Minibinder design review: an MD-2-related protein from Digenea

The target is an MD-2-related lipid-recognition domain-containing protein from Digenea.

Target sequence: MLLPFVILTSLLSISLGQWMNPLYMDCGSKTGKVNSLEVVPCEGPSCTLHRGKNSTIKLGFQSNVFVQAGSVAVHGVIAHVPVPFSLDNSHICDFLTPSCPIQPNQLYMYTFSLLVHSSYPPIRLDIRWELRDDSGSDIACVQFPAQIHD

Starting binder sequence: MEEPTEEELEEDGELIAKIIEKNGDNFDEEEVKYVLNFFIKYKLEIEIFEDDEEEEIEFDEDNLEKDIEELKSIFKALAKFGKQ

Structure prediction before any mutation:
């Protein structure tokens, strides 16, 4: 039932599914720009994150500056309050293709997977994901809507 | 009374996040009032899902202690999100 609805709305955009998985905004990319965002699984403009299952983010970007290492910062934004998420590994370079160091004006893909822990609250939020250069400025900043469910 | 700008909401939201992060479980009375006033003033709600039904957490002046405990619980759980 819902699949026909999603297909019909995607046809109006001449894009099947990719336009809607998810909708995102640029939240302040400064020393670079975002080229693409994909979240898997995600079946619409807002992503359902299933507790007990893995979710993967694929963030395509370019940097205007050389980046030796950089860092990653993630926040859950709830009612305009950006709650920081503590990643086990916030090193860009461990998840980057092609590898670090990041050269200016080249295309890169950041790919990160995490388990959505069963203790996470079942709430509606935005996910803000930032890749920062060596000075702490945002190379890429994306914010997209999500909800945490079982 | 004027509506807050998006910039004002974001700045205040960052201050709230710092207050929560700094204090852990130990809010003083002034901080409790500041956090609650933010949510009440802007009529902010948190959507939760219980048994596959959407519910909204609303904040009001009549339930100050209860509201703060609920906010602390939600934000504390989220701070653990990235731990694997």
């Amino acid at each position: 039932m819902l699949l026909p609805f999603v297909i019909l709305t995607s046809l109006l955009s001449i894009s099947l599914g990719q336009w809607m998985n998810p909708l995102y905004m640029d939240c302040g990319s400064k020393t670079g720009k975002v080229n693409s965002l994909e979240v898997v699984p995600c079946e619409g403009p807002s992503c359902t994150l299933h507790r007990g299952k893995n979710s993967t983010i694929k963030l395509g970007f370019q940097s205007n500056v050389f980046v030796q290492a950089g860092s990653v910062a993630v926040h859950g934004v709830i009612a305009h309050v950006p709650v920081p998420f503590s990643l086990d590994n916030s090193h860009i370079c461990d998840f980057l293709t092609p590898s670090c160091p990041i050269q200016p004006n080249q295309l890169y893909m950041y790919t990160f997977s995490l388990l959505v822990h069963s203790s996470y609250p079942p709430i509606r939020l935005d996910i803000r994901w930032e890749l920062r250069d060596d000075s702490g400025s945002d190379i890429a900043c994306v914010q997209f809507p999500a909800q945490i469910h079982d | 009374m004027e509506e807050p700008t998006e910039e004002e909401l974001e700045e205040d939201g960052e201050l709230i996040a710092k207050i929560i992060e700094k204090n852990g479980d130990n809010f003083d009375e002034e901080e409790v009032k500041y956090v609650l006033n933010f949510f009440i003033k802007y009529k902010l709600e948190i959507e939760i899902f219980e048994d596959d039904e959407e519910e909204e957490i609303e904040f009001d002046e009549d339930n100050l202690e209860k509201d703060i405990e609920e906010l602390k619980s939600i934000f504390k759980a989220l701070a653990k999100f990235g731990k694997q």

All structures and binding effects here are computed predictions, not laboratory measurements.

1. Here's the takeaway for L44I and E47D: predicted binding deteriorates. In the starting binder, loop residue Leu44 rests against target Ala79 and His80, while Glu47, on strand 1, forms a backbone hydrogen bond with target Arg124. Both changes are conservative, yet the variant cannot be placed reliably on the target, so its contacts offer no explanation.

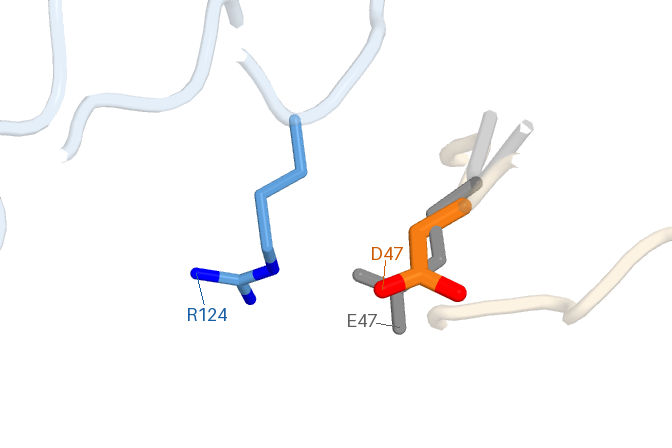
E47D beside target Arg124, with the old side chain in gray, the new one in orange and the target in blue. Each close-up shows one of several predicted models, with close polar atoms joined by dashes; only those that persist from model to model count as bonds in the text.

2. With L44V and E47P, predicted binding comes out weaker than for the running best. Again the model finds no dependable arrangement. Proline lacks the backbone NH used in strand pairing, and valine has less reach toward target Ala79 and His80. Since aspartate at binder position 47 also fares poorly, the common problem could be losing glutamate there or leucine at 44.

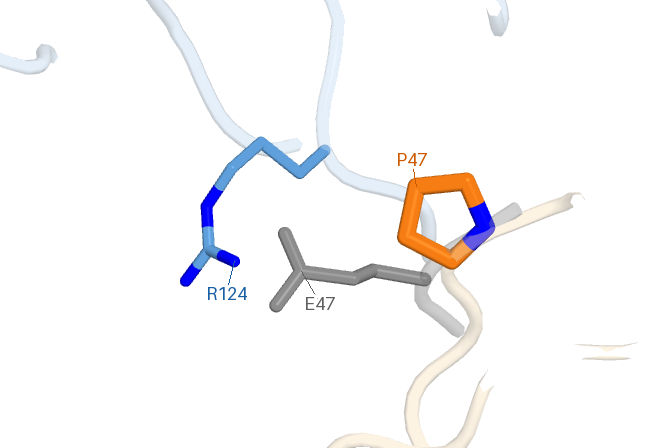
E47P beside target Arg124.

3. Carrying E45K and F81M, the binder is predicted to bind better than the running best, and both changes are kept. Binder position 45 only grazes target Ala79 with either residue. On helix 3, Met81 retains Phe81's contacts with target Phe85 and Tyr120, trades Leu114 and Ile148 for Val83 and Pro121, and loses a hydrogen bond to Tyr120. A flexible chain may fit this hydrophobic patch better than a rigid ring, though neither change is tested alone.

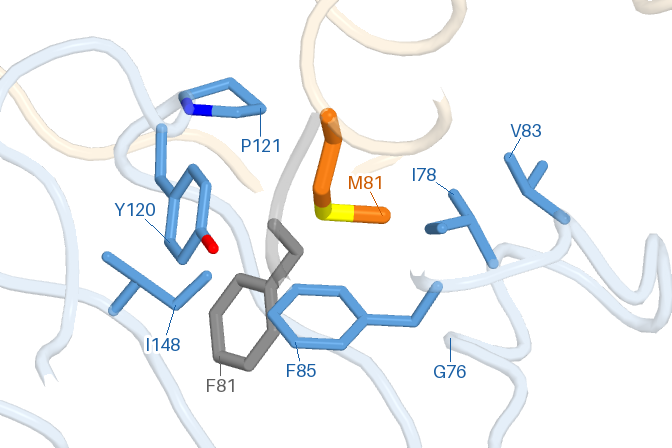
F81M among target Ile78, Val83, Phe85, Tyr120, Pro121 and Ile148.

4. For L9A and E21R, the takeaway is that computed binding deteriorates. Both positions lie on the binder's helix 1, and they still touch target His80 and Pro84, respectively. Binder Ile46, however, loses target Ile123. Alanine covers less surface than leucine, which may matter, but the charge reversal could also contribute.

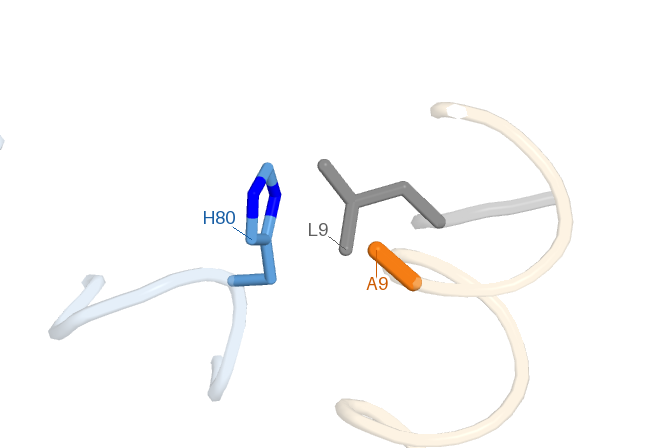
L9A beside target His80.

5. With A17D and E54M, modelled binding comes out far weaker than for the running best. The binder shifts, and its Asp17, on helix 1, keeps alanine's contact with target Pro82 while hydrogen bonding to target His75. On strand 2, Met54 forfeits Glu54's salt bridge to target Arg124. Losing that charge pair and crowding a carboxylate against proline are both plausible costs.

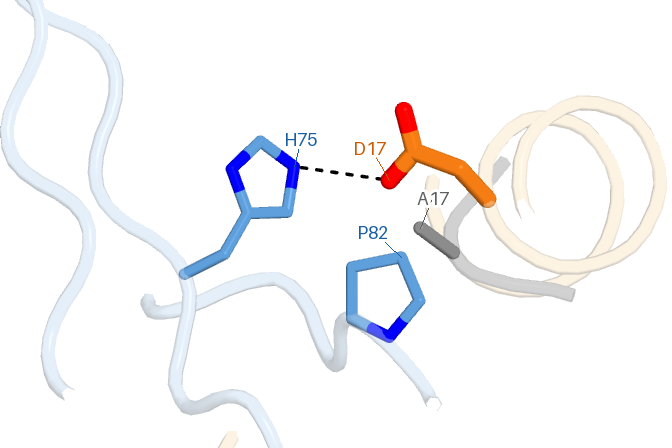
A17D near target His75 and Pro82, with the old binder laid onto the new pose.

6. Carrying E21D and L78M, the binder is expected to bind like the running best, which stays in place. On helix 3, Met78 meets target Ile78 and Val83 just as leucine does, as suits a nonpolar residue of similar size. The shorter binder Asp21 hardly reaches target Pro84, suggesting that this contact matters little.

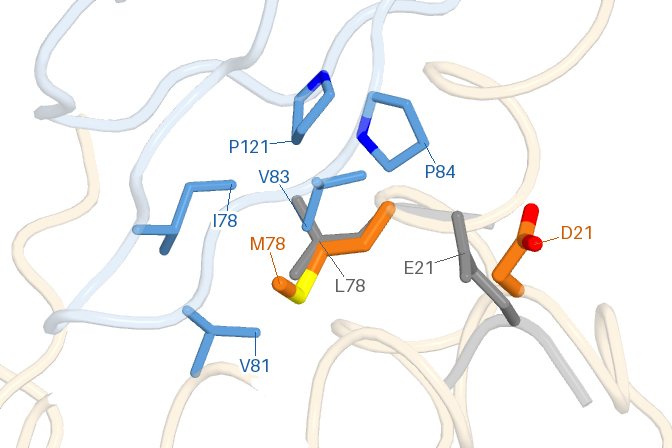
L78M and E21D near target Ile78, Val81, Val83, Pro84 and Pro121.

7. Here's the takeaway for E6S and F39Y: predicted binding deteriorates sharply. Binder Glu6, on helix 1, has no persistent target contact, whereas Phe39, on helix 2, lies against target Ala79. Tyrosine's hydroxyl may be unwelcome in that nonpolar setting, but the variant's placement is too uncertain to show this.

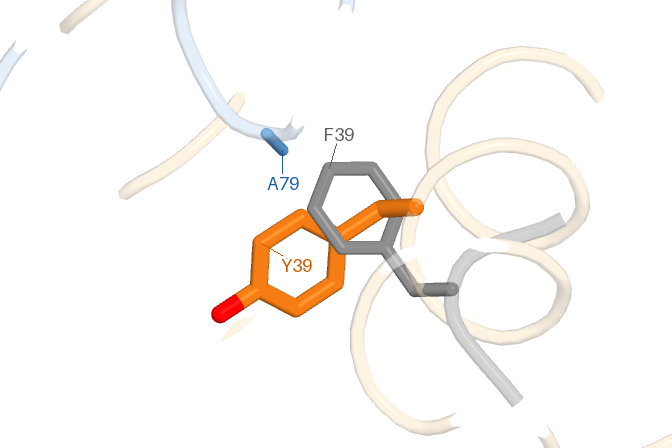
F39Y beside target Ala79.

8. With L9S and L78W, computed binding comes out weaker than for the running best. Binder Trp78 keeps target Ile78 and Val83, reaches His75, Gly76, Phe85, Leu125, Ile127 and Ile148, and hydrogen bonds to the Val83 backbone. Meanwhile, binder Ser9 nearly loses target His80, and binder Ile48 loses target Ile123. The broader contact brings no net gain: the ring may be too bulky, or shrinking Leu9 may be costly, as variant 4 also suggests.

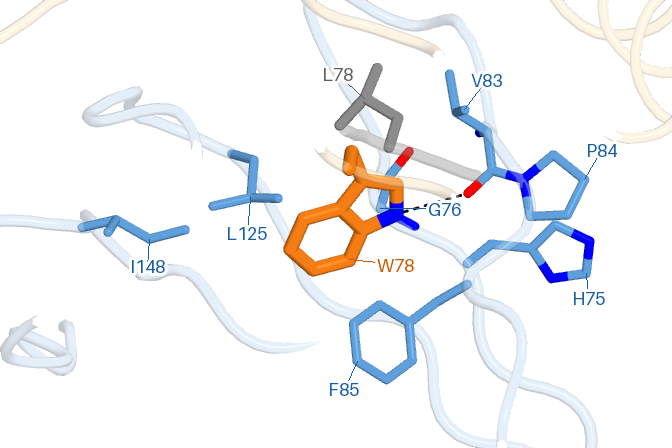
L78W among target His75, Gly76, Val83, Phe85, Leu125 and Ile148, with the old binder laid onto the new pose.

9. Carrying F38M and E47R, the binder is predicted to bind far worse than the running best. Binder Arg47 keeps the backbone bond to target Arg124 but replaces Glu47's salt bridge with a close pair of positive charges. On helix 2, Met38 loses Phe38's contact with target Val81. Repulsion is a likely contributor, although aspartate's showing in variant 1 cautions that negative charge alone may not suffice.

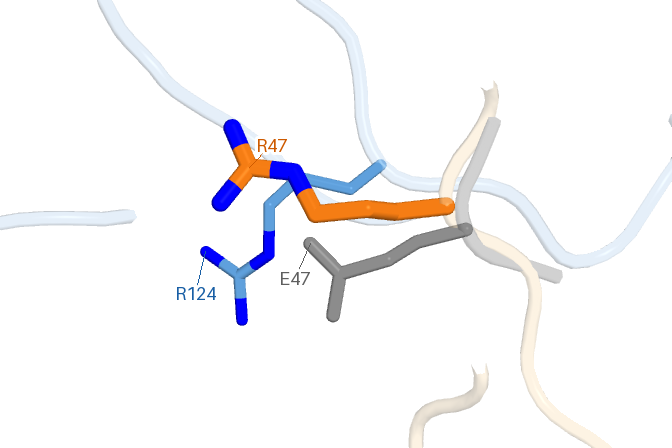
E47R beside target Arg124.

10. For I20M and A77E, the takeaway is that modelled binding holds steady, and neither change is kept. On helix 1, Met20 settles against target Val81, Pro82 and Val83, where isoleucine only brushes the valines. On helix 3, Glu77 touches target Pro121 as alanine does. The binder shifts and gains contacts, including a hydrogen bond from its Glu21 to target His75, without apparent benefit.

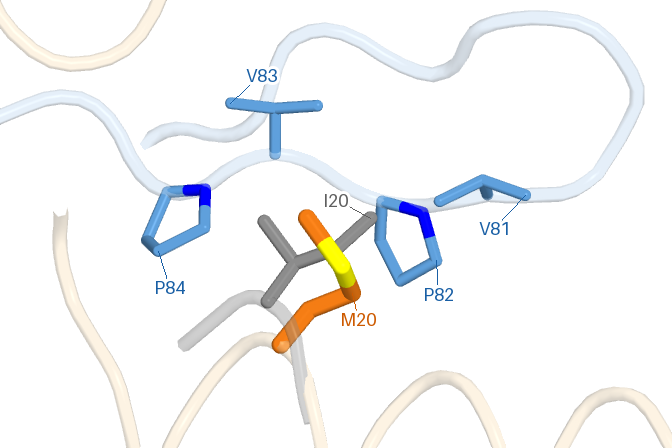
I20M along target Val81, Pro82, Val83 and Pro84, with the old binder laid onto the new pose.

11. With A17F and F38V, predicted binding comes out far weaker than for the running best. No reliable complex emerges. Binder Ala17 sits against target Pro82, where a ring may not fit, and valine may be too short to replace binder Phe38 against target Val81. Both positions also figure in earlier large losses, so the blame cannot be assigned.

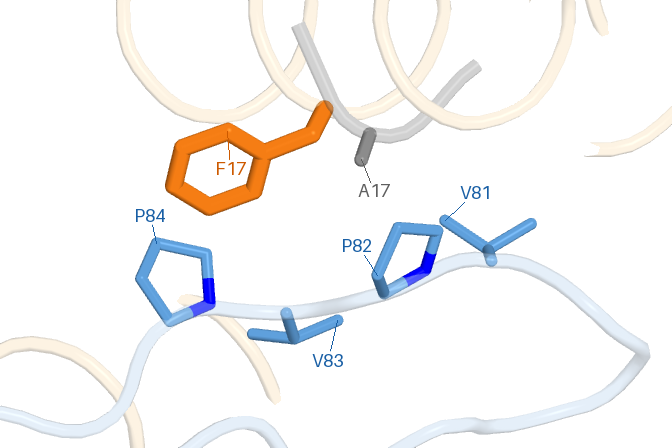
A17F beside target Val81, Pro82, Val83 and Pro84.

12. Carrying I20N and F39Y, the binder is expected to bind far worse than the running best. Its position on the target is again unresolved. Both changes add polar groups beside nonpolar target residues, binder Asn20 near Val81 and Val83 and binder Tyr39 near Ala79. F39Y now shows the same result with different partners, which makes it the likelier cause.

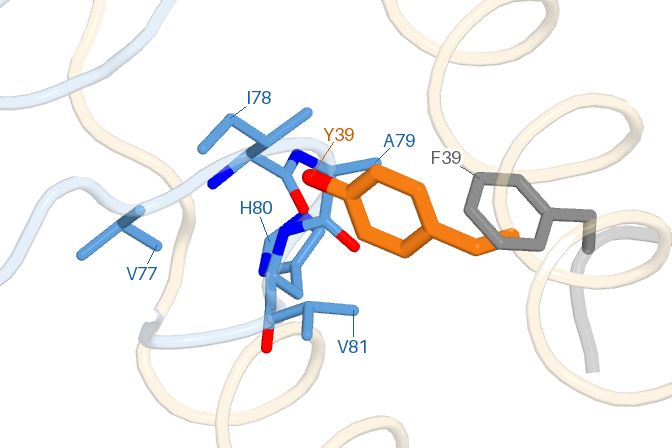
F39Y near target Ile78, Ala79, His80 and Val81, with the variant laid onto the earlier design's pose.

13. Here's the takeaway for D12M and G82Q: predicted binding improves greatly, and both changes are kept. On helix 1, binder Met12 reaches target Val81, where aspartate has no lasting contact. On helix 3, Gly82 offers only a backbone bond to target Ser86, whereas Gln82 lies against target Phe85 and hydrogen bonds to the backbone of Pro84 and Ser86. Helix 1 also changes partners: Leu9 gains target Val81, Ile16 moves from Val81 to Val83, and Ala17 from Pro82 to Pro84, while helix 2's Phe38 loses Val81. Better coverage of this largely nonpolar target stretch probably helps, with credit undivided between the changes.

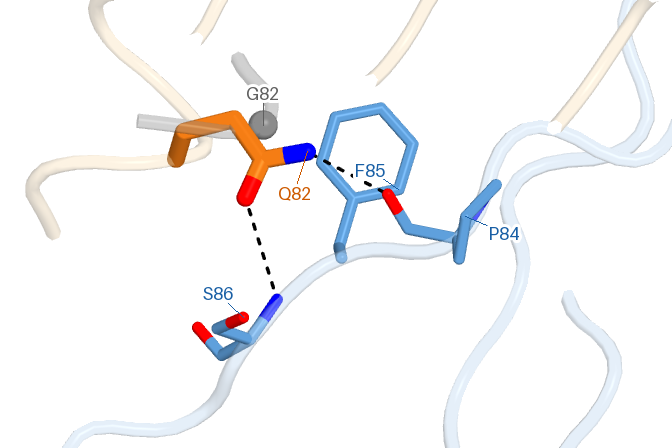
G82Q beside target Pro84, Phe85 and Ser86.

14. With E3K and E21S, computed binding comes out about equal to the running best, which stands. Neither binder position, 3 in the opening loop or 21 on helix 1, holds a target contact before or after. Binder Gln82 loses its bond to target Ser86, apparently at little cost.

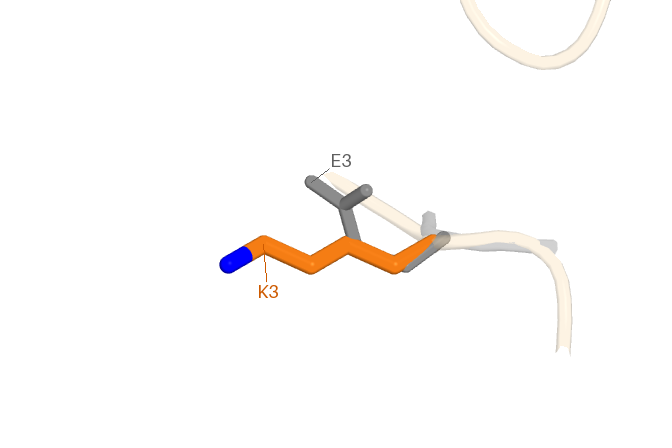
E3K, with no target residue close enough to be drawn.

15. Carrying F49W and D52G, the binder is predicted to bind like the running best, so neither change is adopted. On strand 1, Trp49 keeps the backbone bond to target Pro122 and touches His149, but gives up Phe49's contacts with Ile123, Arg124 and Gln147. In the binder's next loop, Gly52 loses Asp52's hydrogen bond to target His149. The strand pairing may matter more than these side-chain details.

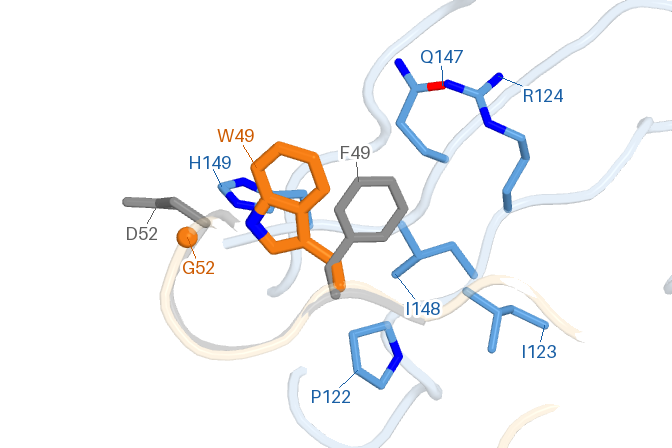
F49W and D52G near target Pro122, Ile123, Arg124, Gln147 and His149.

16. For I48M and A77H, the takeaway is that modelled binding holds steady, and the running best is unchanged. On strand 1, Met48 meets target Pro122 and Ile123 more fully than isoleucine does. Binder His77 touches target Pro121, as alanine and glutamate do, so this position appears permissive.

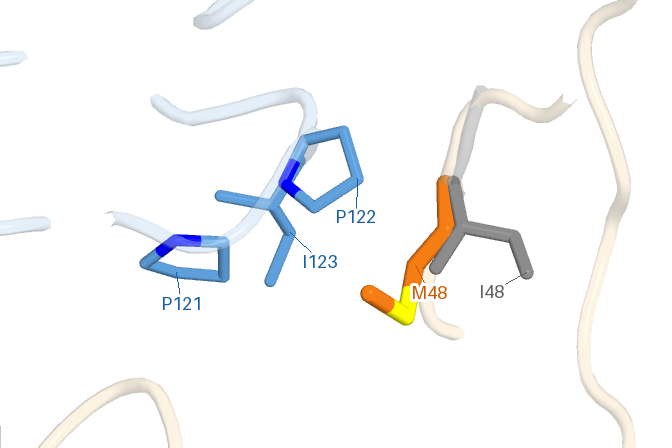
I48M beside target Pro121, Pro122 and Ile123.

17. With E14N and I46N, predicted binding comes out far weaker than for the running best. Binder position 14, on helix 1, skims target Pro82 and Pro84 either way. On strand 1, Asn46 loses isoleucine's contact with target Ile78, and the backbone bonds from binder Glu47 and Phe49 to target Arg124 and Pro122 disappear. Ile46 may be the hydrophobic anchor that keeps the strands aligned.

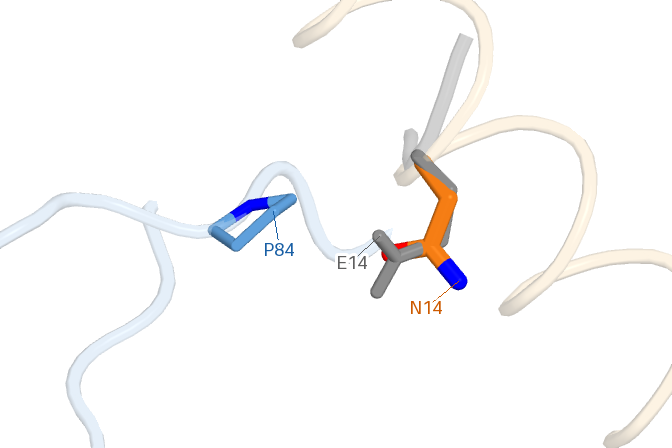
E14N beside target Pro84.

18. Carrying D52H and Q82L, the binder is expected to bind like the running best, and neither change is retained. Binder His52 loses target His149, which again seems dispensable. Binder Leu82 lies against target Val83 and Phe85 and bonds to Ser86 through its backbone. Nonpolar contact may compensate for glutamine's side-chain hydrogen bonds.

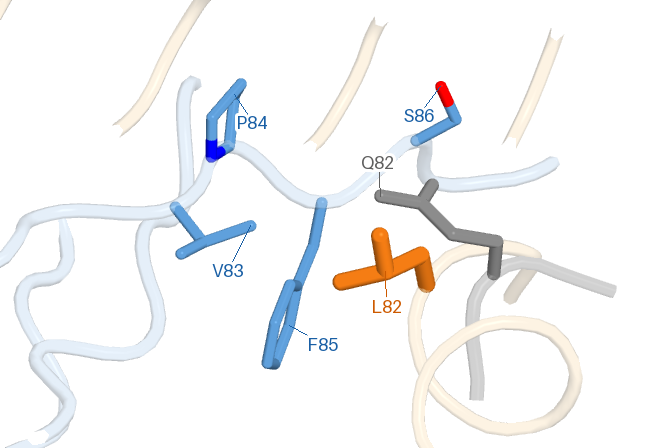
Q82L beside target Val83, Pro84, Phe85 and Ser86.

19. Here's the takeaway for E14W and K80Q: computed binding holds steady, and neither change is kept. Binder Trp14 rests on target Pro84, which glutamate only skims. On helix 3, Gln80 touches target Ser119 as lysine does, suggesting that the charge is unnecessary.

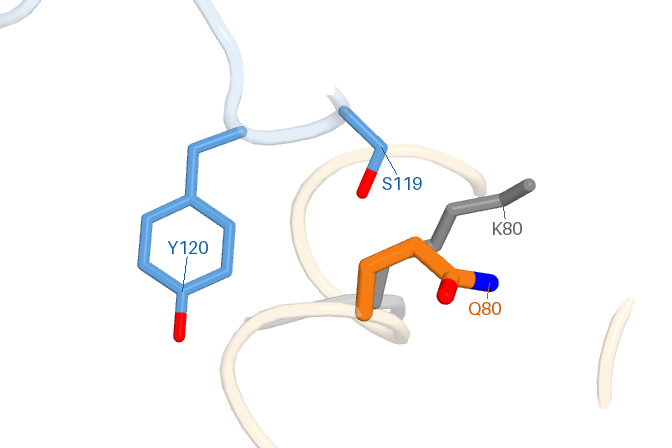
K80Q beside target Ser119 and Tyr120.

The overall best is variant 13, carrying D12M, E45K, F81M and G82Q. It is predicted to bind far better than the starting binder, with a confidently modelled interface.

Final binder sequence: MEEPTEEELEEMGELIAKIIEKNGDNFDEEEVKYVLNFFIKYKLKIEIFEDDEEEEIEFDEDNLEKDIEELKSIFKALAKMQKQ

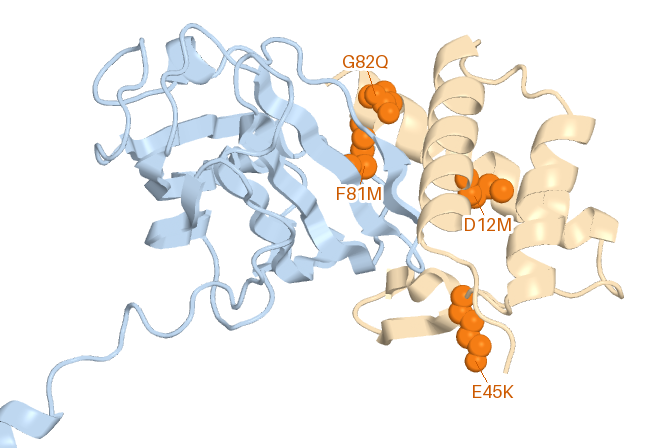
The final complex, with the target in pale blue, the binder in pale orange and side chains that differ from the start as orange spheres.

The predictions favor a binder that pairs a strand with the target and covers the neighboring nonpolar surface, though paired changes leave individual preferences as inferences. On the binder's strand 1, they favor hydrophobic Ile46 against target Ile78, Glu47 beside target Arg124, and an aromatic residue at 49 whose backbone bonds to target Pro122. Binder Glu54 is also worth keeping for its potential salt bridge to target Arg124.

Along the target stretch from Ala79 to Pro84, they favor nonpolar binder residues: Leu9, Met12, Ile16, a small Ala17 and Phe39. On helix 3, they favor leucine or methionine at 78 against target Ile78, Met81 among target Phe85, Tyr120 and Pro121, and glutamine or leucine at 82 against target Phe85. Binder positions 3, 21, 52, 77 and 80 appear more forgiving.

The predictions argue against positive charge facing target Arg124 and, in the binder, against a polar residue at 46, tyrosine at 39, a small residue at 9, a bulky or charged one at 17, and casual replacement of Phe38 or Leu44. Added contacts alone are no assurance of stronger predicted binding.